Researcher: The target is the flavin prenyltransferase UbiX from Campylobacter mucosalis: MKVVVAISGASGAMLGVKLVNELAKAHDTHVVVSNGAKEVLRLENKINIDEILKTPNVTIYDDSNLGAKISSGSFMSEAVFITPCSINTLGKIASGISDTLISRVGAVALKQRQKLILGVREMPFSTINLEQMSKLSAYGAIIAPPVLGYYADISNVDEMENFIIGKWLDAAGISNKIYKRWKEI

The starting design is a 93-residue minibinder: GEARRERLRRIVRMYAESFGQILDFFEPQFSDEAKRYYRAYKAAAEAGDVEAAFENFRRFAESIRRSEAVASLVVFVDSIEEALGYVYAAYKS

This is the structural model for those sequences.
């Protein structure tokens, strides 16, 4: 299937990278990384996003490229992930601002009634943030903030991250076994 | 041991406190049934009653899955339910 992953500038941008890597195993994965997300990845993880996403099935777009094919409703992706979704990106989409490729992809997903999965990352949330989530929820966006799966013996950050990205995959209807489901314990 | 159970009770309270920002905001849109289970869940979490917190949240989640008004929250609610399931399973072991 074709999927779009937008990685916006919020703490935990590496979750977006891990989601892309998982999707790319079997799906045509189209990726936009905001300048803010590139900076978070450089500072938090000391990685160059271009090097780690150079894999088969991954196409990377510049956030400034409003002419990219993923900005068109005719692109026909099966799901759009904005993961993590920064408060700035949330606000743009909720207000109808589409001045970046990421915000344009969000707008197109709503217009085309595509699955739009918003991994909103902020704590605490302001009342404005909550109102914007409620508005987008009413328009059909899936509100999926990261949830930490505290296993009894959590000693591995990878397991916690796999729970989060696995739940985002579940939201898209993408079968996966990257985390231990409660019924399987 | 008891130290492990106390840690698990604290995790349940932490979930109620952190996720409550979103869930409390959406509560006016919940059905009467969902409101009752959500409130019972919060009370159980505050009391450190891991089993009651999980059982009430599970019923809350079932009600949310049936609701078109808050369908967009189903993934978030399912995520919390599963995380609580892990805590409950560990608490019982």
């Amino acid at each position: 299937m074709k999927v779009v992953v937008a990685i916006s500038g919020a703490s935990g941008a590496m979750l977006g990278v891990k989601l892309v890597n998982e999707l790319a195993k079997a799906h045509d994965t189209h990726v936009v990384v905001s300048n803010g997300a590139k900076e978070v990845l450089r500072l938090e993880n000391k990685i160059n996003i271009d090097e780690i996403l150079k894999t088969p099935n991954v196409t990377i777009y510049d956030d400034s490229n409003l002419g990219a094919k993923i900005s068109s409703g005719s692109f026909m992706s099966e799901a759009v992930f904005i993961t993590p979704c920064s408060i700035n990106t949330l606000g743009k989409i909720a207000s109808g601002i589409s001045d970046t490729l990421i915000s344009r992809v969000g707008a197109v997903a709503l217009k085309q009634r595509q699955k739009l999965i918003l991994g909103v990352r902020e704590m605490p949330f302001s009342t404005i943030n909550l109102e914007q989530m409620s508005k987008l929820s009413a328009y059909g966006a899936i509100i999926a903030p990261p949830v930490l799966g505290y296993y009894a013996d959590i000693s591995n950050v990878d397991e916690m991250e796999n729970f989060i990205i696995g739940k985002w995959l579940d939201a898209a209807g993408i079968s996966n076994k990257i985390y231990k489901r409660w019924k399987e314990i | 041991g008891e130290a492990r159970r106390e840690r698990l009770r604290r995790i349940v309270r932490m979930y109620a406190e952190s996720f409550g920002q979103i869930l409390d905001f959406f509560e006016p849109q919940f059905s009467d049934e969902a409101k009752r289970y959500y409130r019972a869940y919060k009370a159980a979490a505050e009391a450190g009653d891991v089993e009651a917190a999980f059982e009430n949240f599970r019923r809350f989640a079932e009600s949310i899955r049936r609701s078109e008004a808050v369908a967009s929250l189903v993934v978030f609610v399912d995520s919390i339910e599963e995380a609580l399931g892990y805590v409950y399973a560990a608490y019982k072991s």

How does it sit?

Modeller: Mainly on its first and fourth helices. The first lies against target residues from P124 to S137 and the loop from P145 to Y150. The fourth runs from the target's I143 past F163 and K167 to W182. All structures and binding changes here are computed predictions, not laboratory measurements. Each mutant is compared with the template, the best design so far.

Researcher: Assess whether Y to F at position 15 damages binding.

Modeller: It does; predicted binding suffers. The ring still rests on target Y150, but the hydrogen bonds to the backbone of target L148 and Y150 go with the hydroxyl, which probably helps anchor that loop.

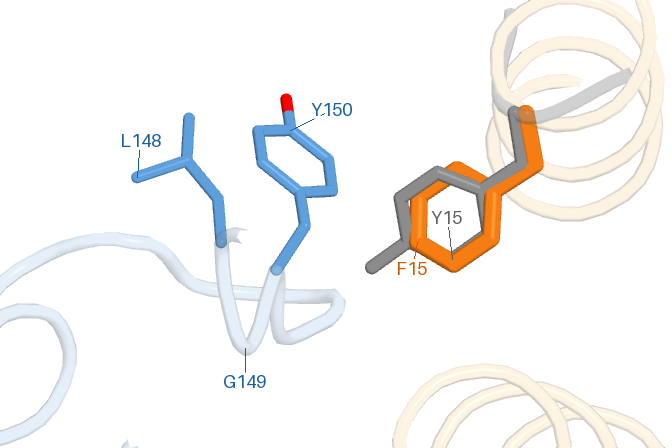
Y to F at position 15 beside target L148, G149 and Y150, with the old side chain gray, the new one orange and target residues blue. Dashes in these pictures mark polar contacts in a single prediction; only those that persist from model to model count as bonds in the text.

Researcher: How's binding affected by E to D at position 82?

Modeller: Positively, in the prediction, so D82 enters the template. It keeps the salt bridge to target K167 and contact with F163 and W182, while giving up R181 and a hydrogen bond to the W182 backbone. The shorter acid may fit more comfortably, though the contacts alone don't explain the gain.

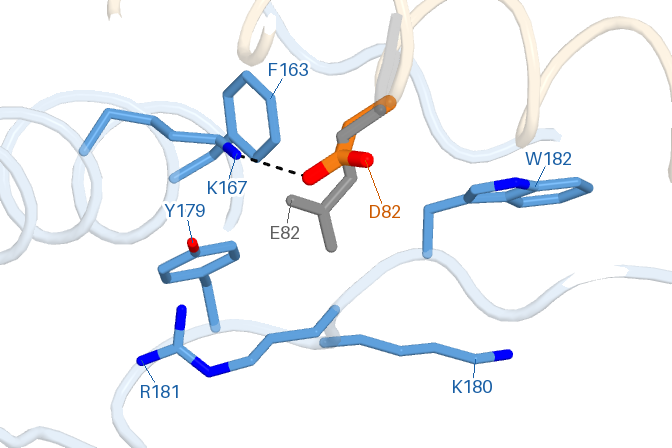
E to D at position 82, with target F163, K167, R181 and W182.

Researcher: What verdict would you give V to F at position 75?

Modeller: Unfavourable; modelled binding goes down. The ring keeps target I142 and A171 and trades K167 for D170, but the binder's S72 loses its backbone hydrogen bond to target I143. The added bulk may lever this end of the helix away.

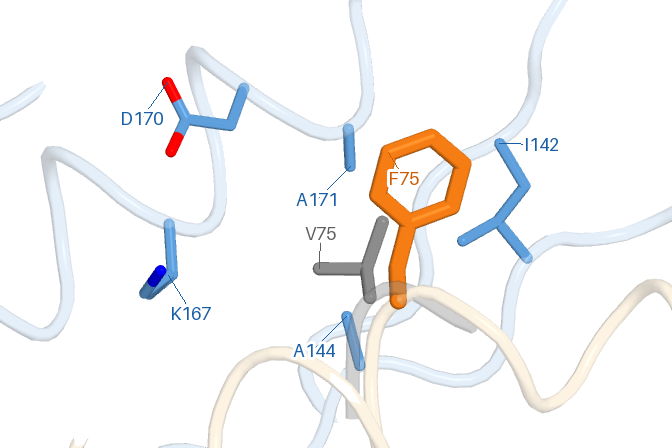
V to F at position 75, with target I142, K167, D170 and A171.

Researcher: Does F to A at position 26 damage binding?

Modeller: It does; predicted binding suffers badly. Phenylalanine lies against target S134 and S137, whereas alanine makes no lasting contact. Those small serines probably leave a surface that takes a large side chain to cover.

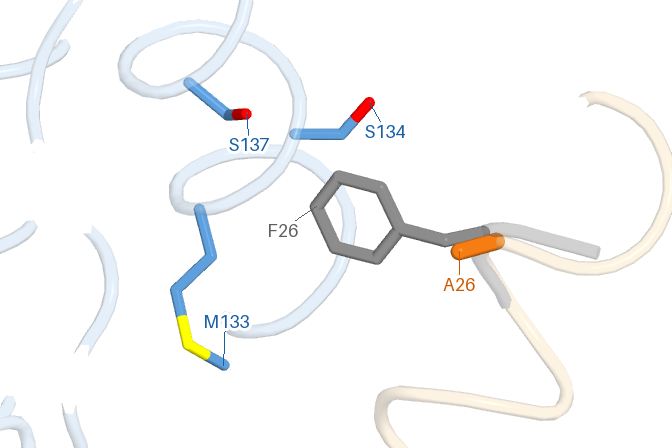
F to A at position 26, with target M133, S134 and S137.

Researcher: How's binding affected by Q to F at position 21?

Modeller: Very negatively, as computed. Glutamine touches target P124 and F125 and hydrogen-bonds to the F125 backbone. Phenylalanine cannot make that bond and only grazes target L130. The binder's I22 and F26 also lose contacts, suggesting that glutamine helps seat the helix.

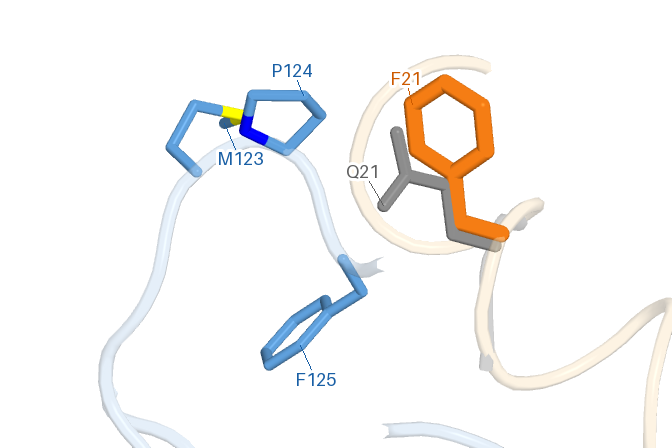
Q to F at position 21, with target M123, P124 and F125.

Researcher: Your verdict on S to A at position 79?

Modeller: Neutral; predicted binding is about flat, and the template keeps serine. Alanine retains target V147 and K167 and adds F163, so the hydroxyl seems dispensable.

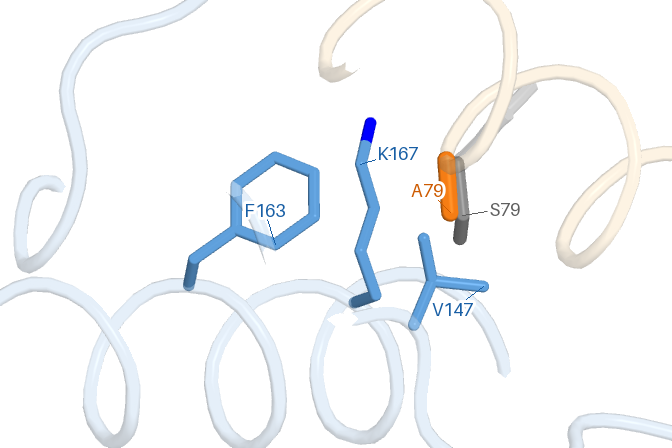
S to A at position 79, with target V147, F163 and K167.

Researcher: Assess whether S to G at position 72 damages binding.

Modeller: It doesn't; predicted binding improves, and G72 is carried forward. Serine's contact and hydrogen bond with target S137 disappear, while the backbone hydrogen bond to target I143 remains. Having no side chain may let the two backbones meet more easily.

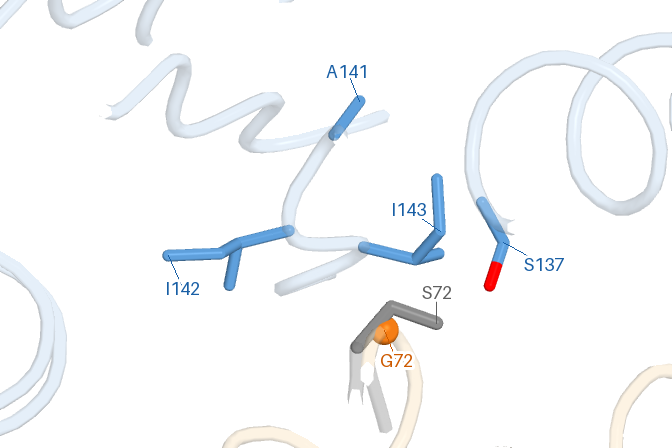
S to G at position 72, with target S137, A141 and I143.

Researcher: What does I to M at position 22 do to binding?

Modeller: Little, in the prediction, so isoleucine stays. Methionine keeps target L130 and P145 and exchanges F125 and M133 for I143. Elsewhere the first helix sheds contacts and the fourth gains some, which may balance out.

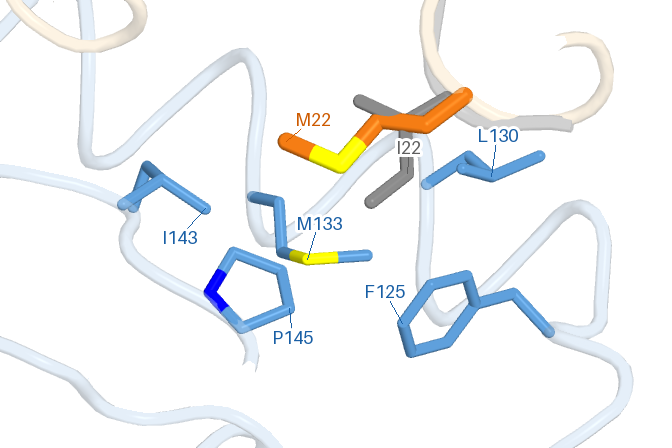
I to M at position 22, with target F125, L130, M133, I143 and P145.

Researcher: What verdict would you give G to T at position 72?

Modeller: Unfavourable; computed binding goes down. Threonine keeps the backbone bond to target I143, hydrogen-bonds to S137 and touches G140 and A141. However, the binder's V75 leaves target I142, and its Q29 loses a hydrogen bond to target S134. As with serine, fitting a side chain here may cost more than it returns.

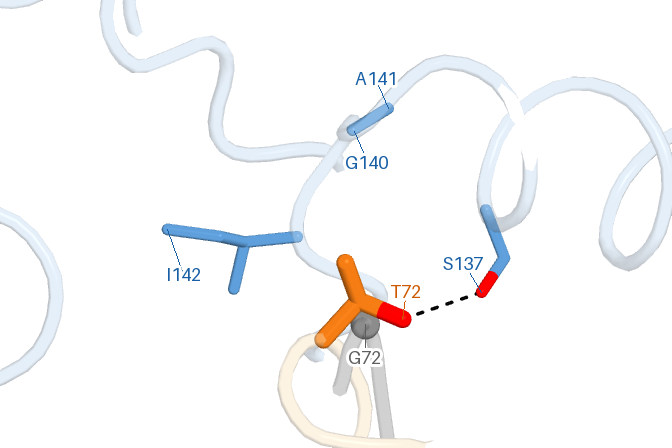
G to T at position 72, with target S137, G140 and A141.

Researcher: Does F to Y at position 19 damage binding?

Modeller: It doesn't; modelled binding improves, and Y19 joins the template. The ring stays on target V147 and the residue gains a hydrogen bond to the L148 backbone, while the binder's I80 also reaches V147. The hydroxyl probably satisfies a polar backbone group without sacrificing packing.

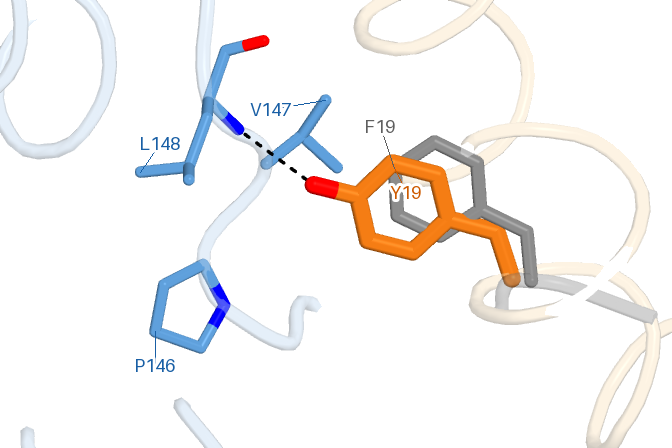
F to Y at position 19, with target P146, V147 and L148.

Researcher: How's binding affected by L to S at position 73?

Modeller: Negatively, with a large predicted drop. Leucine only brushes target S137 and I143, and serine just S137, while the binder's Q29 loses its bond to target S134. That hardly explains so large an effect; leucine may support the binder's own fold.

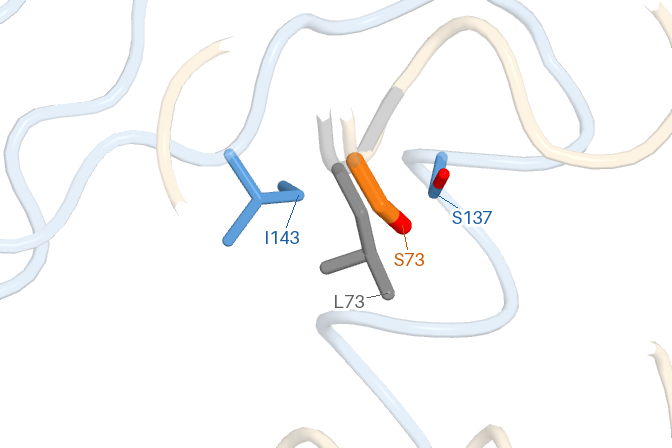
L to S at position 73, with target S137 and I143.

Researcher: Your verdict on S to E at position 79?

Modeller: Unfavourable; predicted binding falls sharply. Glutamate touches target V147 and K167 as serine does, but forms no salt bridge. The binder's Y15, I80 and Y86 lose their packing against target Y150, V147 and F163 respectively. A long, charged side chain probably crowds this partly hydrophobic spot.

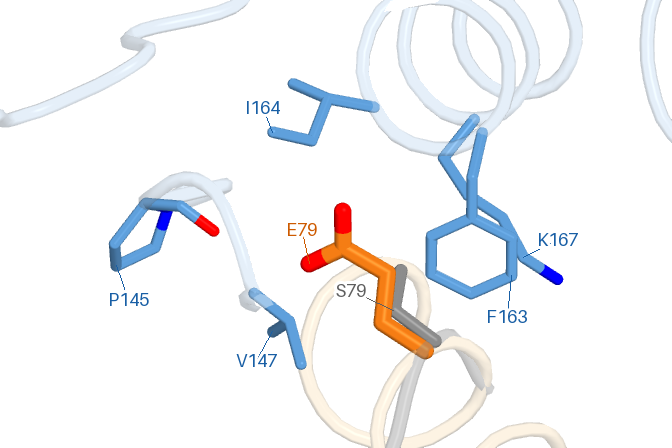
S to E at position 79, with target V147, F163 and K167.

Researcher: Assess whether F to D at position 25 damages binding.

Modeller: It does; binding is expected to suffer greatly. Phenylalanine spans target L130, E131 and S134, while aspartate reaches only L130, and the binder's Q21 and I22 lose packing too. The lost ring surface is a likely cause, perhaps worsened by repulsion from target E131.

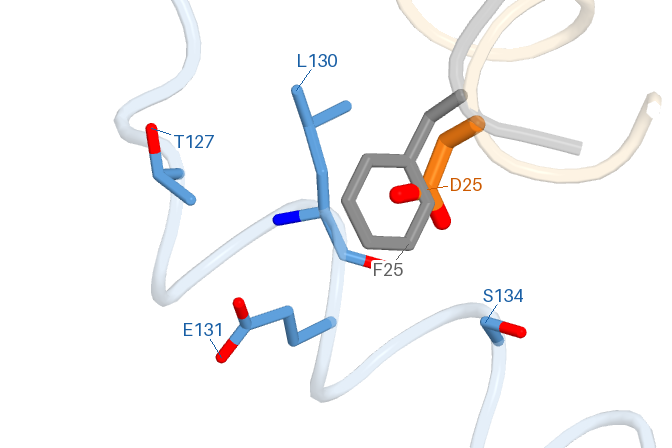
F to D at position 25, with target L130, E131 and S134.

Researcher: How's binding affected by S to I at position 79?

Modeller: Very negatively, as modelled. Isoleucine keeps target V147 and K167 and adds F163, while the binder's I80 comes off V147. Since alanine is tolerated and glutamate is not, size looks like the shared problem.

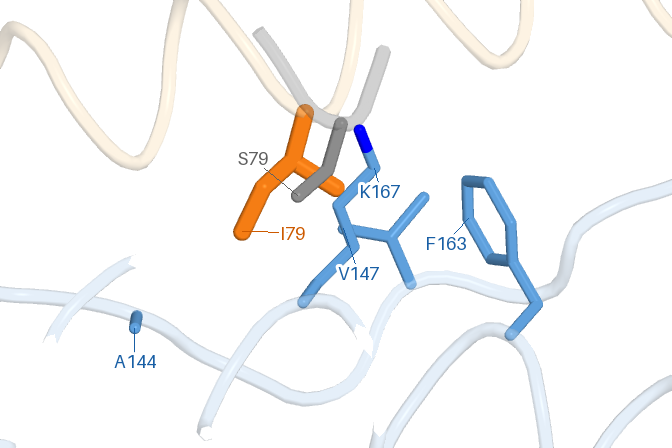
S to I at position 79, with target V147, F163 and K167.

Researcher: What verdict would you give I to N at position 11?

Modeller: Neutral; predicted binding is essentially flat, and the template is unchanged. Isoleucine rests against target Y150, while asparagine has no consistent partner, so that contact appears to contribute little.

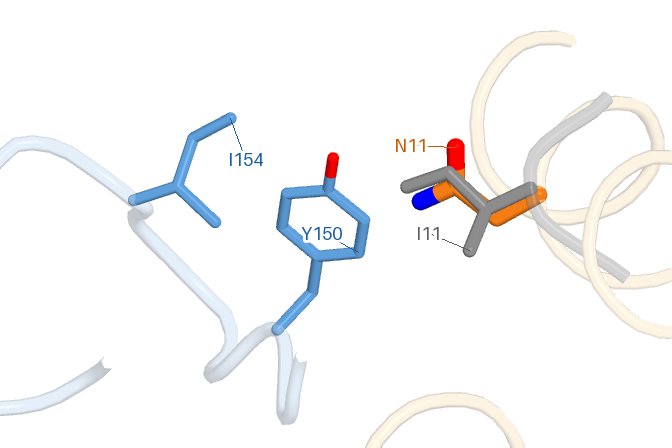
I to N at position 11, with target Y150 and I154.

Researcher: Which design ranks best overall?

Modeller: The one combining E to D at position 82, S to G at position 72 and F to Y at position 19. It has a confidently modelled interface and is predicted to bind far better than the start: GEARRERLRRIVRMYAESYGQILDFFEPQFSDEAKRYYRAYKAAAEAGDVEAAFENFRRFAESIRRSEAVAGLVVFVDSIEDALGYVYAAYKS

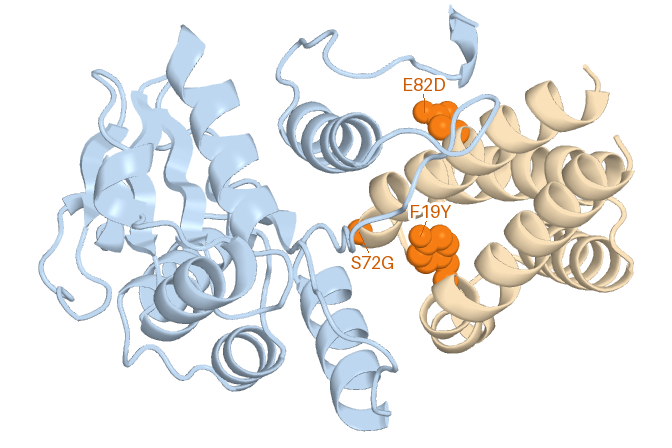
The whole final complex, with the target pale blue, the binder pale orange and side chains that differ from the start as orange spheres.

Researcher: What does this target want from a binder?

Modeller: The predictions favour hydrogen bonds to its loop backbones: tyrosines at binder positions 15 and 19 for target L148, glutamine at 21 for F125, and glycine at 72 pairing with I143. They also favour phenylalanines at 25 and 26 over the target helix around S134, the shorter acid at 82 beside target K167, and leucine at 73, though its role is unclear.

Binder position 22 accepts isoleucine or methionine, and 11 tolerates asparagine. The predictions argue against stripping the rings from 25 and 26, and against adding bulk where the fourth helix meets the target: 72 does best as glycine, 75 as valine rather than phenylalanine, and 79 as small as serine or alanine.